Nanobody variants against an EthD domain-containing protein

The target was an EthD domain-containing protein from Sordariomycetes: MTYSVLIFTYRKPGTTPEQFRAHYESSHVPLIKEIVGKHFPLSHTRRYIHRTVGKAEGTERNAKSPASVLMGTQADFEYDALAELTFPDVGAFQTFFSIAQQPKNAARIAADEEKFLDRSKTSAVIVGETLVATK

The starting binder was this nanobody: EVQVVESGGGLVQPGGSLRLSCAASGFTDSFRNYPMGWYRQAPGNQHERVAIINNAGFTDYPDSVKGRFTISRDNAKNTGYLQMNSLKSEDTAVYYCAASHGLFGEPDYWGQGTQVTVSS

The two are predicted to dock like this:
């Protein structure tokens, strides 16, 4: 049974959704891969909230970058990206996490996060079950 | 503003035990993503992390304290703990709790420290 976690991230105040995505892709993910090496997850998937240029109510953070909401409110989608990291098992996740949280590694990761994330808003959760229905 | 405050330090005999507490306040909506750690510094030495815990309960310890120290937390009370058993004179230091916005625990907020002295 694979072991997955979700990470919800918010762009740094004063940056655009495009700047956020560019840094996440070109700098942050490569940095994580460099730090953890062979302990990188089986997959690290980033899903970026689709945003447009316009005015939105119900959100200060995204007042000029509304999410394309199908149901719910702008407040429901204040995060800019949802990442899913998938590991072979909980032991593999624990090894990855242990390497990343070593003091020197944690400092490098945090310094990079300060360039593109609102770190005060980041959240993460363990996925219980992943079930797929296909056509 | 986020604040963390340690308590529970003191003088103890070798082989004894102490339990440190870290009371945290002022967290925003991201509080639930708040890893915490314990660090110590003896005179003339660098800070050493002695324990870290995240909200899922994953912990890590250096070899110098593994098996003797146990970190825990009560998220409902915004309080962390460090149970220190089988204390040695080498454990004498100022102990600091720290809290992090980062998933991997890089400290963002530090307490003022509490003195632990292990001597006969």
């Amino acid at each position: 049974m694979t072991y997955s976690v979700l990470i919800f991230t918010y762009r740094k105040p004063g940056t655009t959704p495009e700047q956020f995505r560019a840094h996440y892709e070109s700098s942050h993910v490569p940095l994580i891969k460099e730090i953890v090496g062979k302990h990188f997850p089986l997959s690290h998937t980033r899903r970026y909230i689709h945003r447009t240029v316009g005015k939105a109510e119900g959100t200060e953070r995204n007042a000029k970058s509304p999410a394309s909401v199908l149901m719910g409110t702008q407040a429901d989608f204040e995060y800019d990206a949802l990442a899913e990291l998938t590991f072979p098992d909980v032991g593999a996740f624990q090894t990855f996490f242990s390497i990343a949280q070593q003091p020197k590694n944690a400092a490098r990761i945090a310094a990079d996060e300060e360039k593109f994330l609102d770190r005060s808003k980041t959240s993460a959760v363990i996925v219980g079950e992943t079930l797929v229905a296909t056509k | 503003e986020v604040q963390v405050v340690e308590s529970g330090g003191g003088l103890v005999q070798p082989g004894g035990s102490l339990r440190l507490s870290c009371a945290a306040s002022g967290f925003t909506d991201s509080f639930r993503n708040y890893p915490m750690g314990w660090y110590r510094q003896a005179p003339g030495n660098q800070h050493e992390r002695v324990a870290i815990i995240n909200n899922a309960g994953f912990t890590d310890y250096p070899d110098s304290v593994k098996g003797r120290f146990t970190i825990s937390r009560d998220n409902a009370k915004n309080t962390g703990y460090l149970q220190m058993n089988s204390l040695k004179s080498e454990d004498t230091a100022v102990y600091y709790c720290a809290a992090s916005h980062g998933l991997f625990g890089e400290p963002d907020y530090w307490g003022q420290g509490t003195q632990v002295t292990v001597s006969s």

The site was mostly helical, spanning target F93 to E114, with nearby strands and a loop carrying R119 and S120. The binder's CDR2 faced target F93 and F97, its CDR3 reached from F96 to S120, and its framework R49 met target Q101. Numbering is sequential along each chain. All structures and binding changes were computed, and none was checked by measurement.

We begin with N to L at binder position 54. Think of it as neutral for predicted binding. Both side chains touched target F97. The pose shifted, adding F97 contacts but breaking binder R49's hydrogen bond to target Q101, perhaps an even trade. The template, meaning the best design so far, stayed unchanged.

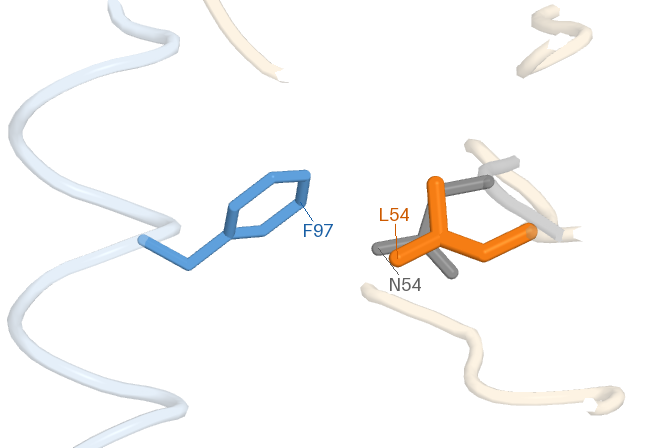
N to L at position 54 beside target F97, with the old side chain gray, the new orange and the target blue. Only one of the repeated predictions is pictured each time, with dashes for its possible hydrogen bonds; only those that persist from model to model count as bonds in the text.

Next came D to L at position 29, G to E at 102 and F to Y at 104. For this variant, predicted binding strength shrank sharply, and no reliable pose emerged. Binder F104 had nestled among target F96, F97, A100, Q101 and I109. That largely nonpolar pocket might resist a hydroxyl, but no mutation was isolated.

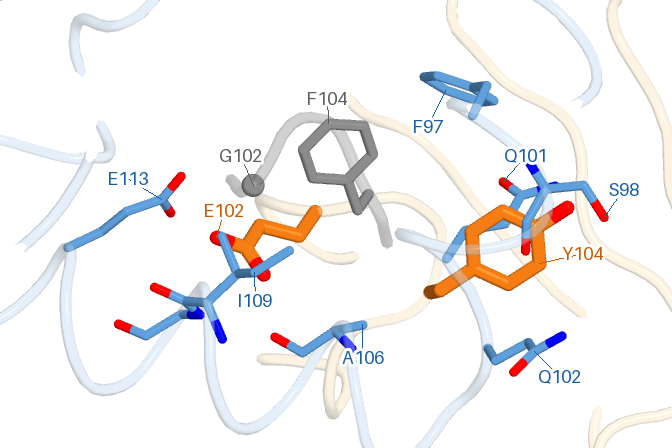
F to Y at 104 and G to E at 102, overlaid on the template pose near target F97, Q101 and E113.

It seemed that S to N at position 30, D to T at 60 and L to W at 103 were together highly unfavorable to modelled binding. Binder L103 had rested against target F97, where tryptophan may be too bulky, though the pose was uncertain and the other mutations could share responsibility.

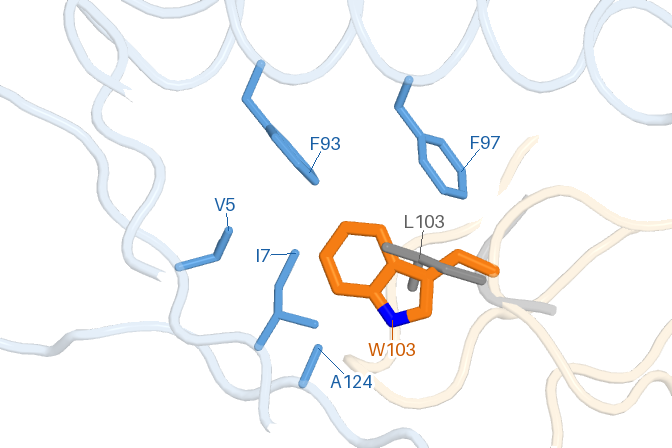
L to W at 103, with target I7, F93, F97 and A124.

Basically, F to I at position 58 pushed predicted binding far downward. The ring had covered target V90, F93 and Q94, and the variant could not be placed reliably. This particular template may have depended on that broad contact.

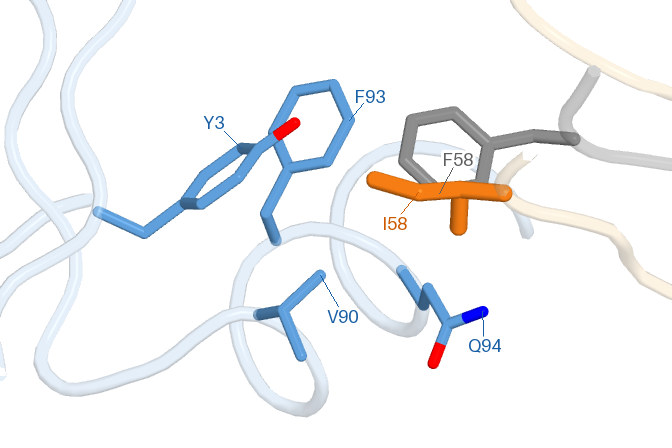
F to I at 58, with target V90, F93 and Q94.

Predicted affinity after F to R at position 58 stood below the template's. No dependable pose resulted, but a charge plausibly suited the greasy target V90 and F93 poorly.

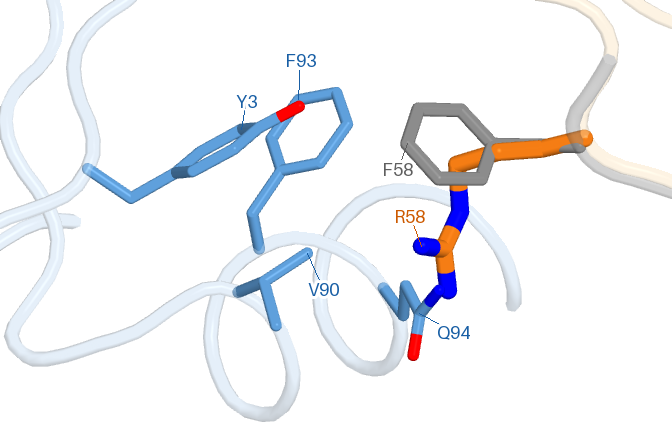
F to R at 58, overlaid on the template pose near target V90, F93 and Q94.

Think of F to M at position 104 as a large downgrade to predicted binding, with the geometry unresolved. Methionine is nonpolar but flexible, and probably could not replace a flat ring against target F96 and F97.

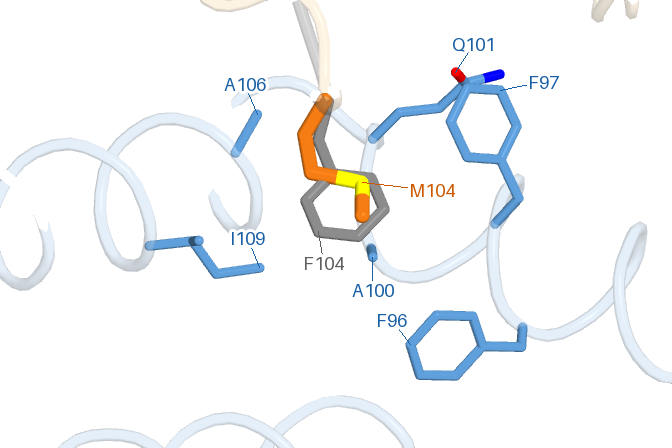
F to M at 104, with target F96, F97 and I109.

For the variant with F to W at position 104, computed binding strength fell. Its placement was doubtful, but the larger ring may have overfilled the same pocket. The starting design remained the template.

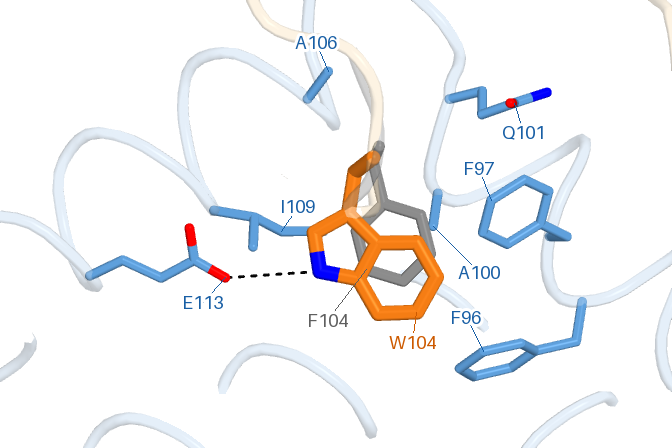
F to W at 104, with target F96, F97, A100 and I109.

It seemed that N to Y at position 33, in CDR1, was favorable to predicted binding, and it entered the template. Neither residue touched the target steadily, and binder I52 loosened from target Q101, so the contacts did not explain the gain.

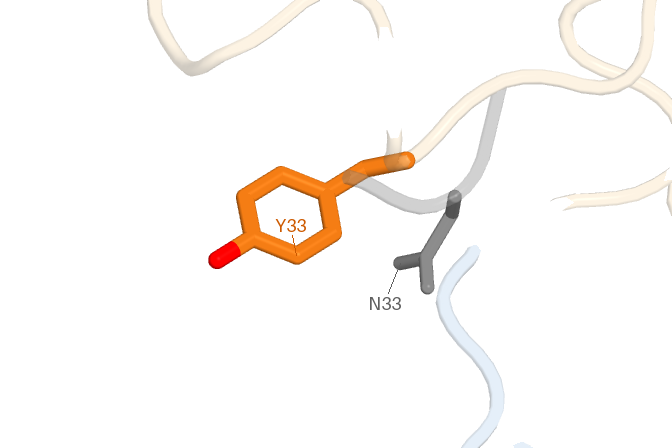
N to Y at 33, with the old binder overlaid on the new pose.

Basically, N to L at position 54, now alongside binder Y33, pushed expected binding downward and was dropped. Leucine still met target F97, and binder I52 joined it. However, binder R49 lost target P103 and its hydrogen bond to the Q101 backbone, which may have outweighed the gains.

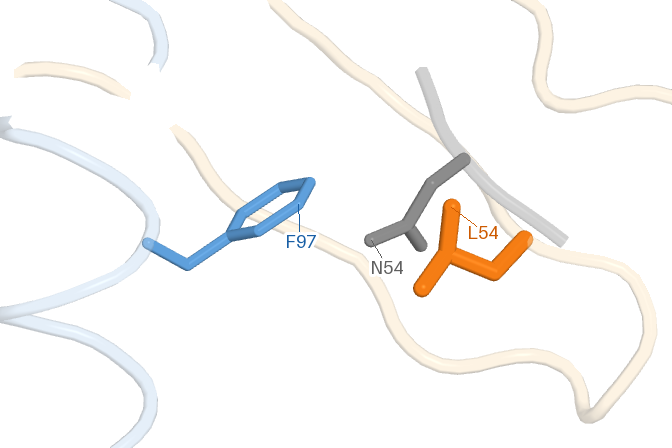
N to L at 54, with target F97.

Computed affinity after I to T at position 52 stood far below the template's. This CDR2 isoleucine had only grazed target Q101, and the variant gave no trustworthy pose, leaving the cause unclear.

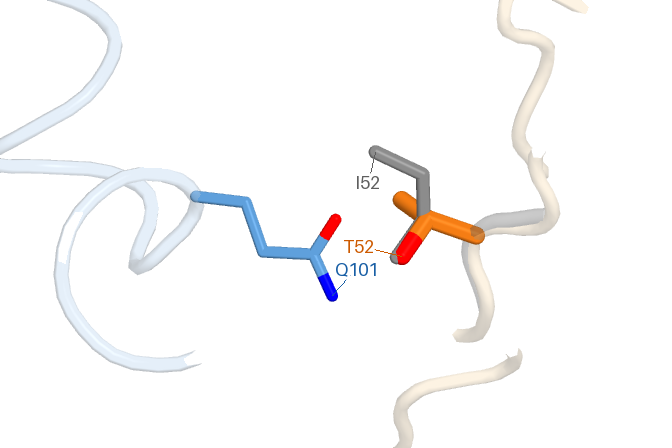
I to T at 52, overlaid on the template pose near target Q101.

Think of F to H at position 58, G to S at 102 and F to V at 104 as a severe combined downgrade to predicted binding. The binder lost its phenyl rings against target Q94 and F97 and in the F96 pocket. Poorer packing was a plausible cause, but the pose was unsettled and the effects inseparable.

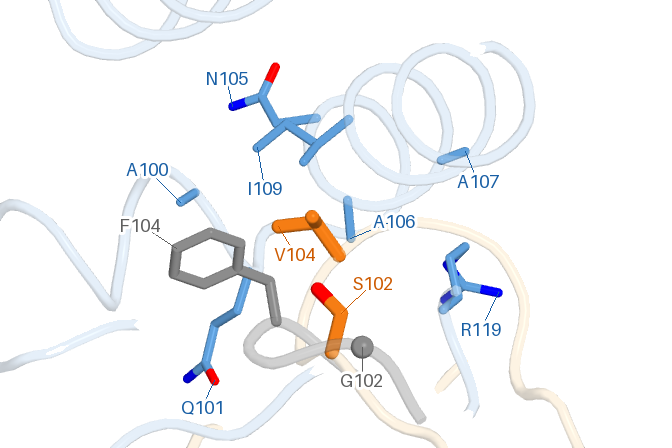
F to V at 104 and G to S at 102, overlaid on the template pose near target A100, I109 and R119.

For the variant with E to Y at position 106, predicted binding strength grew, and it became the template. Both CDR3 side chains lay on target A106, A107 and A110, and binder I52 regained target Q101. Alanines offer a carboxylate no charged partner, so an aromatic face probably suited them better.

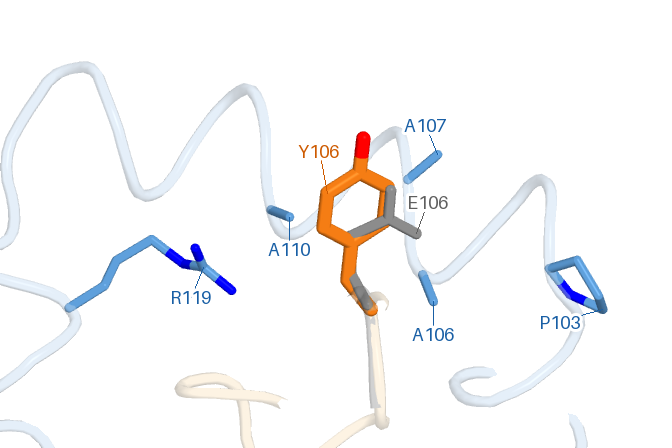
E to Y at 106, with target A106, A107 and A110.

It seemed that S to Y at position 100 was strongly unfavorable to modelled binding. The serine had made no lasting target contact, and the variant lacked a clear pose. Contacts gave no explanation, though added bulk might have distorted CDR3.

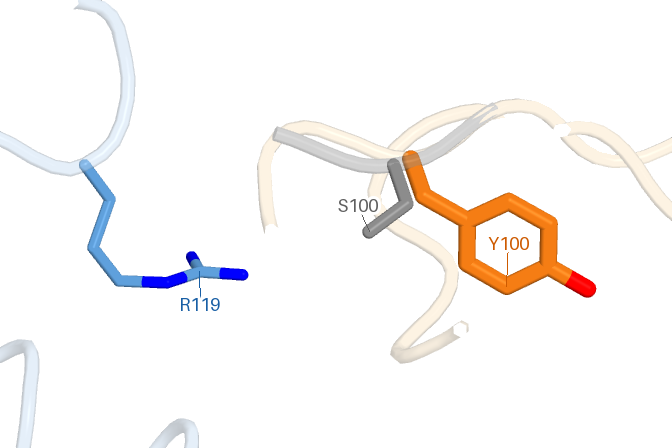
S to Y at 100, with target R119.

Basically, N to L at position 54, with binder Y33 and Y106 present, pushed predicted binding upward and was kept. Leucine stayed on target F97, which gained binder I52 and lost L103. This time binder R49 added a hydrogen bond to target Q101, and binder Y34 formed one to the target S120 backbone. Leucine apparently paid off when R49 kept its hold.

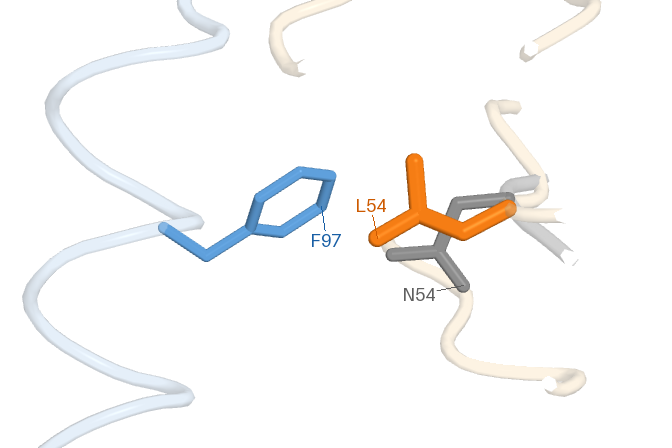
N to L at 54, beside target F97.

Predicted affinity after F to I at position 31, F to I at 58 and T to S at 59 stood above the template's, and all were carried forward. Binder residue 31 made no steady contact, and 59 kept its backbone hydrogen bond to target Q94. Residue 58 stayed on target F93 but exchanged Y3, V90 and Q94 for F97, while binder L103 reached target A124. I58 alone had fared badly earlier, so its surroundings probably mattered, and no single mutation can take the credit.

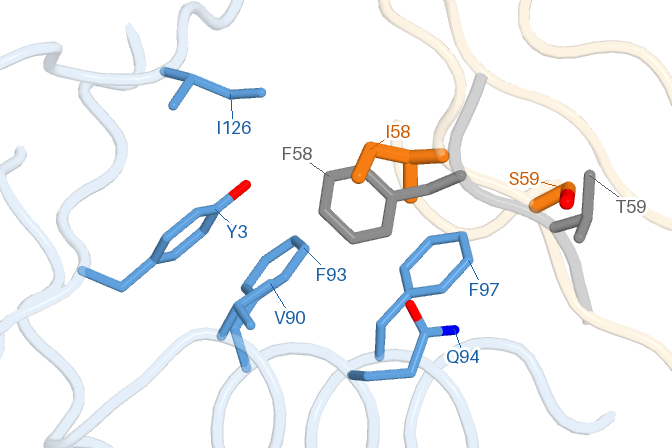
F to I at 58 and T to S at 59, with target F93, Q94 and F97.

Think of L to N at position 54 as a downgrade to expected binding, so leucine stayed. Asparagine still touched target F97, but binder I52 left that ring, and binder R49 lost packing and a hydrogen bond with target Q101. Again, position 54 seemed to act through other residues.

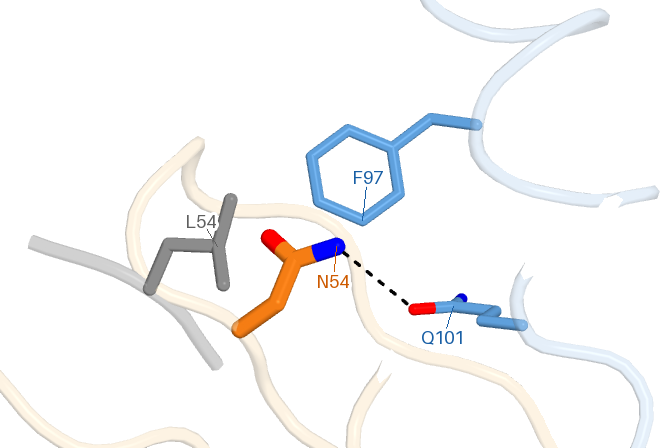
L to N at 54, with target F97 and Q101.

For the variant with S to N at position 59, predicted binding strength held about level, and the template kept serine. The hydrogen bond to target Q94 survived, presumably because it came from the binder's backbone.

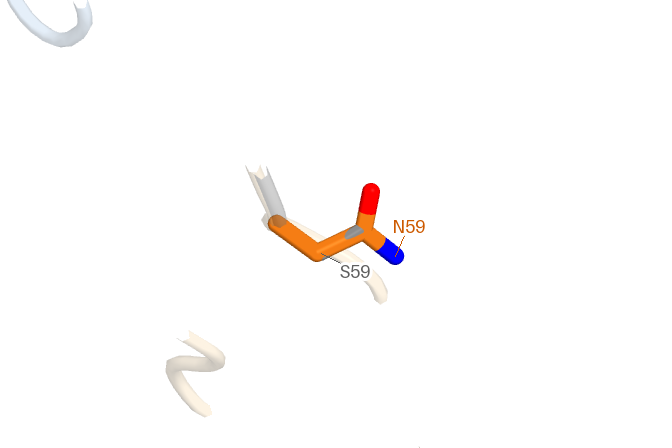
S to N at binder position 59.

The best design overall carried I31, Y33, L54, I58, S59 and Y106, and its predicted binding ranked far above the start's: EVQVVESGGGLVQPGGSLRLSCAASGFTDSIRYYPMGWYRQAPGNQHERVAIILNAGISDYPDSVKGRFTISRDNAKNTGYLQMNSLKSEDTAVYYCAASHGLFGYPDYWGQGTQVTVSS

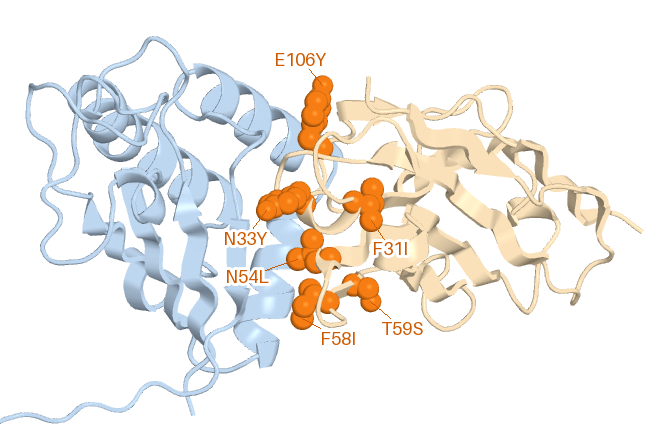
The final complex, with the target pale blue, the binder pale orange and the mutated side chains as orange spheres.

So what does this target want? The predictions favored phenylalanine at binder 104, in the pocket by target F96 and I109, and tyrosine at 106, across the alanine patch. Around target F93 and F97 they favored the binder's nonpolar I52, L54 and I58, the last two only in suitable company. Polar contacts completed the model: binder R49 and D60 bonded to target Q101, the backbone of binder 59 to target Q94, and binder D108 formed a salt bridge with target R119.

The predictions argued against replacing binder F104, and against threonine at 52, arginine at 58 or tyrosine at 100. They also suggested avoiding extra packing that costs binder R49 its hold on target Q101.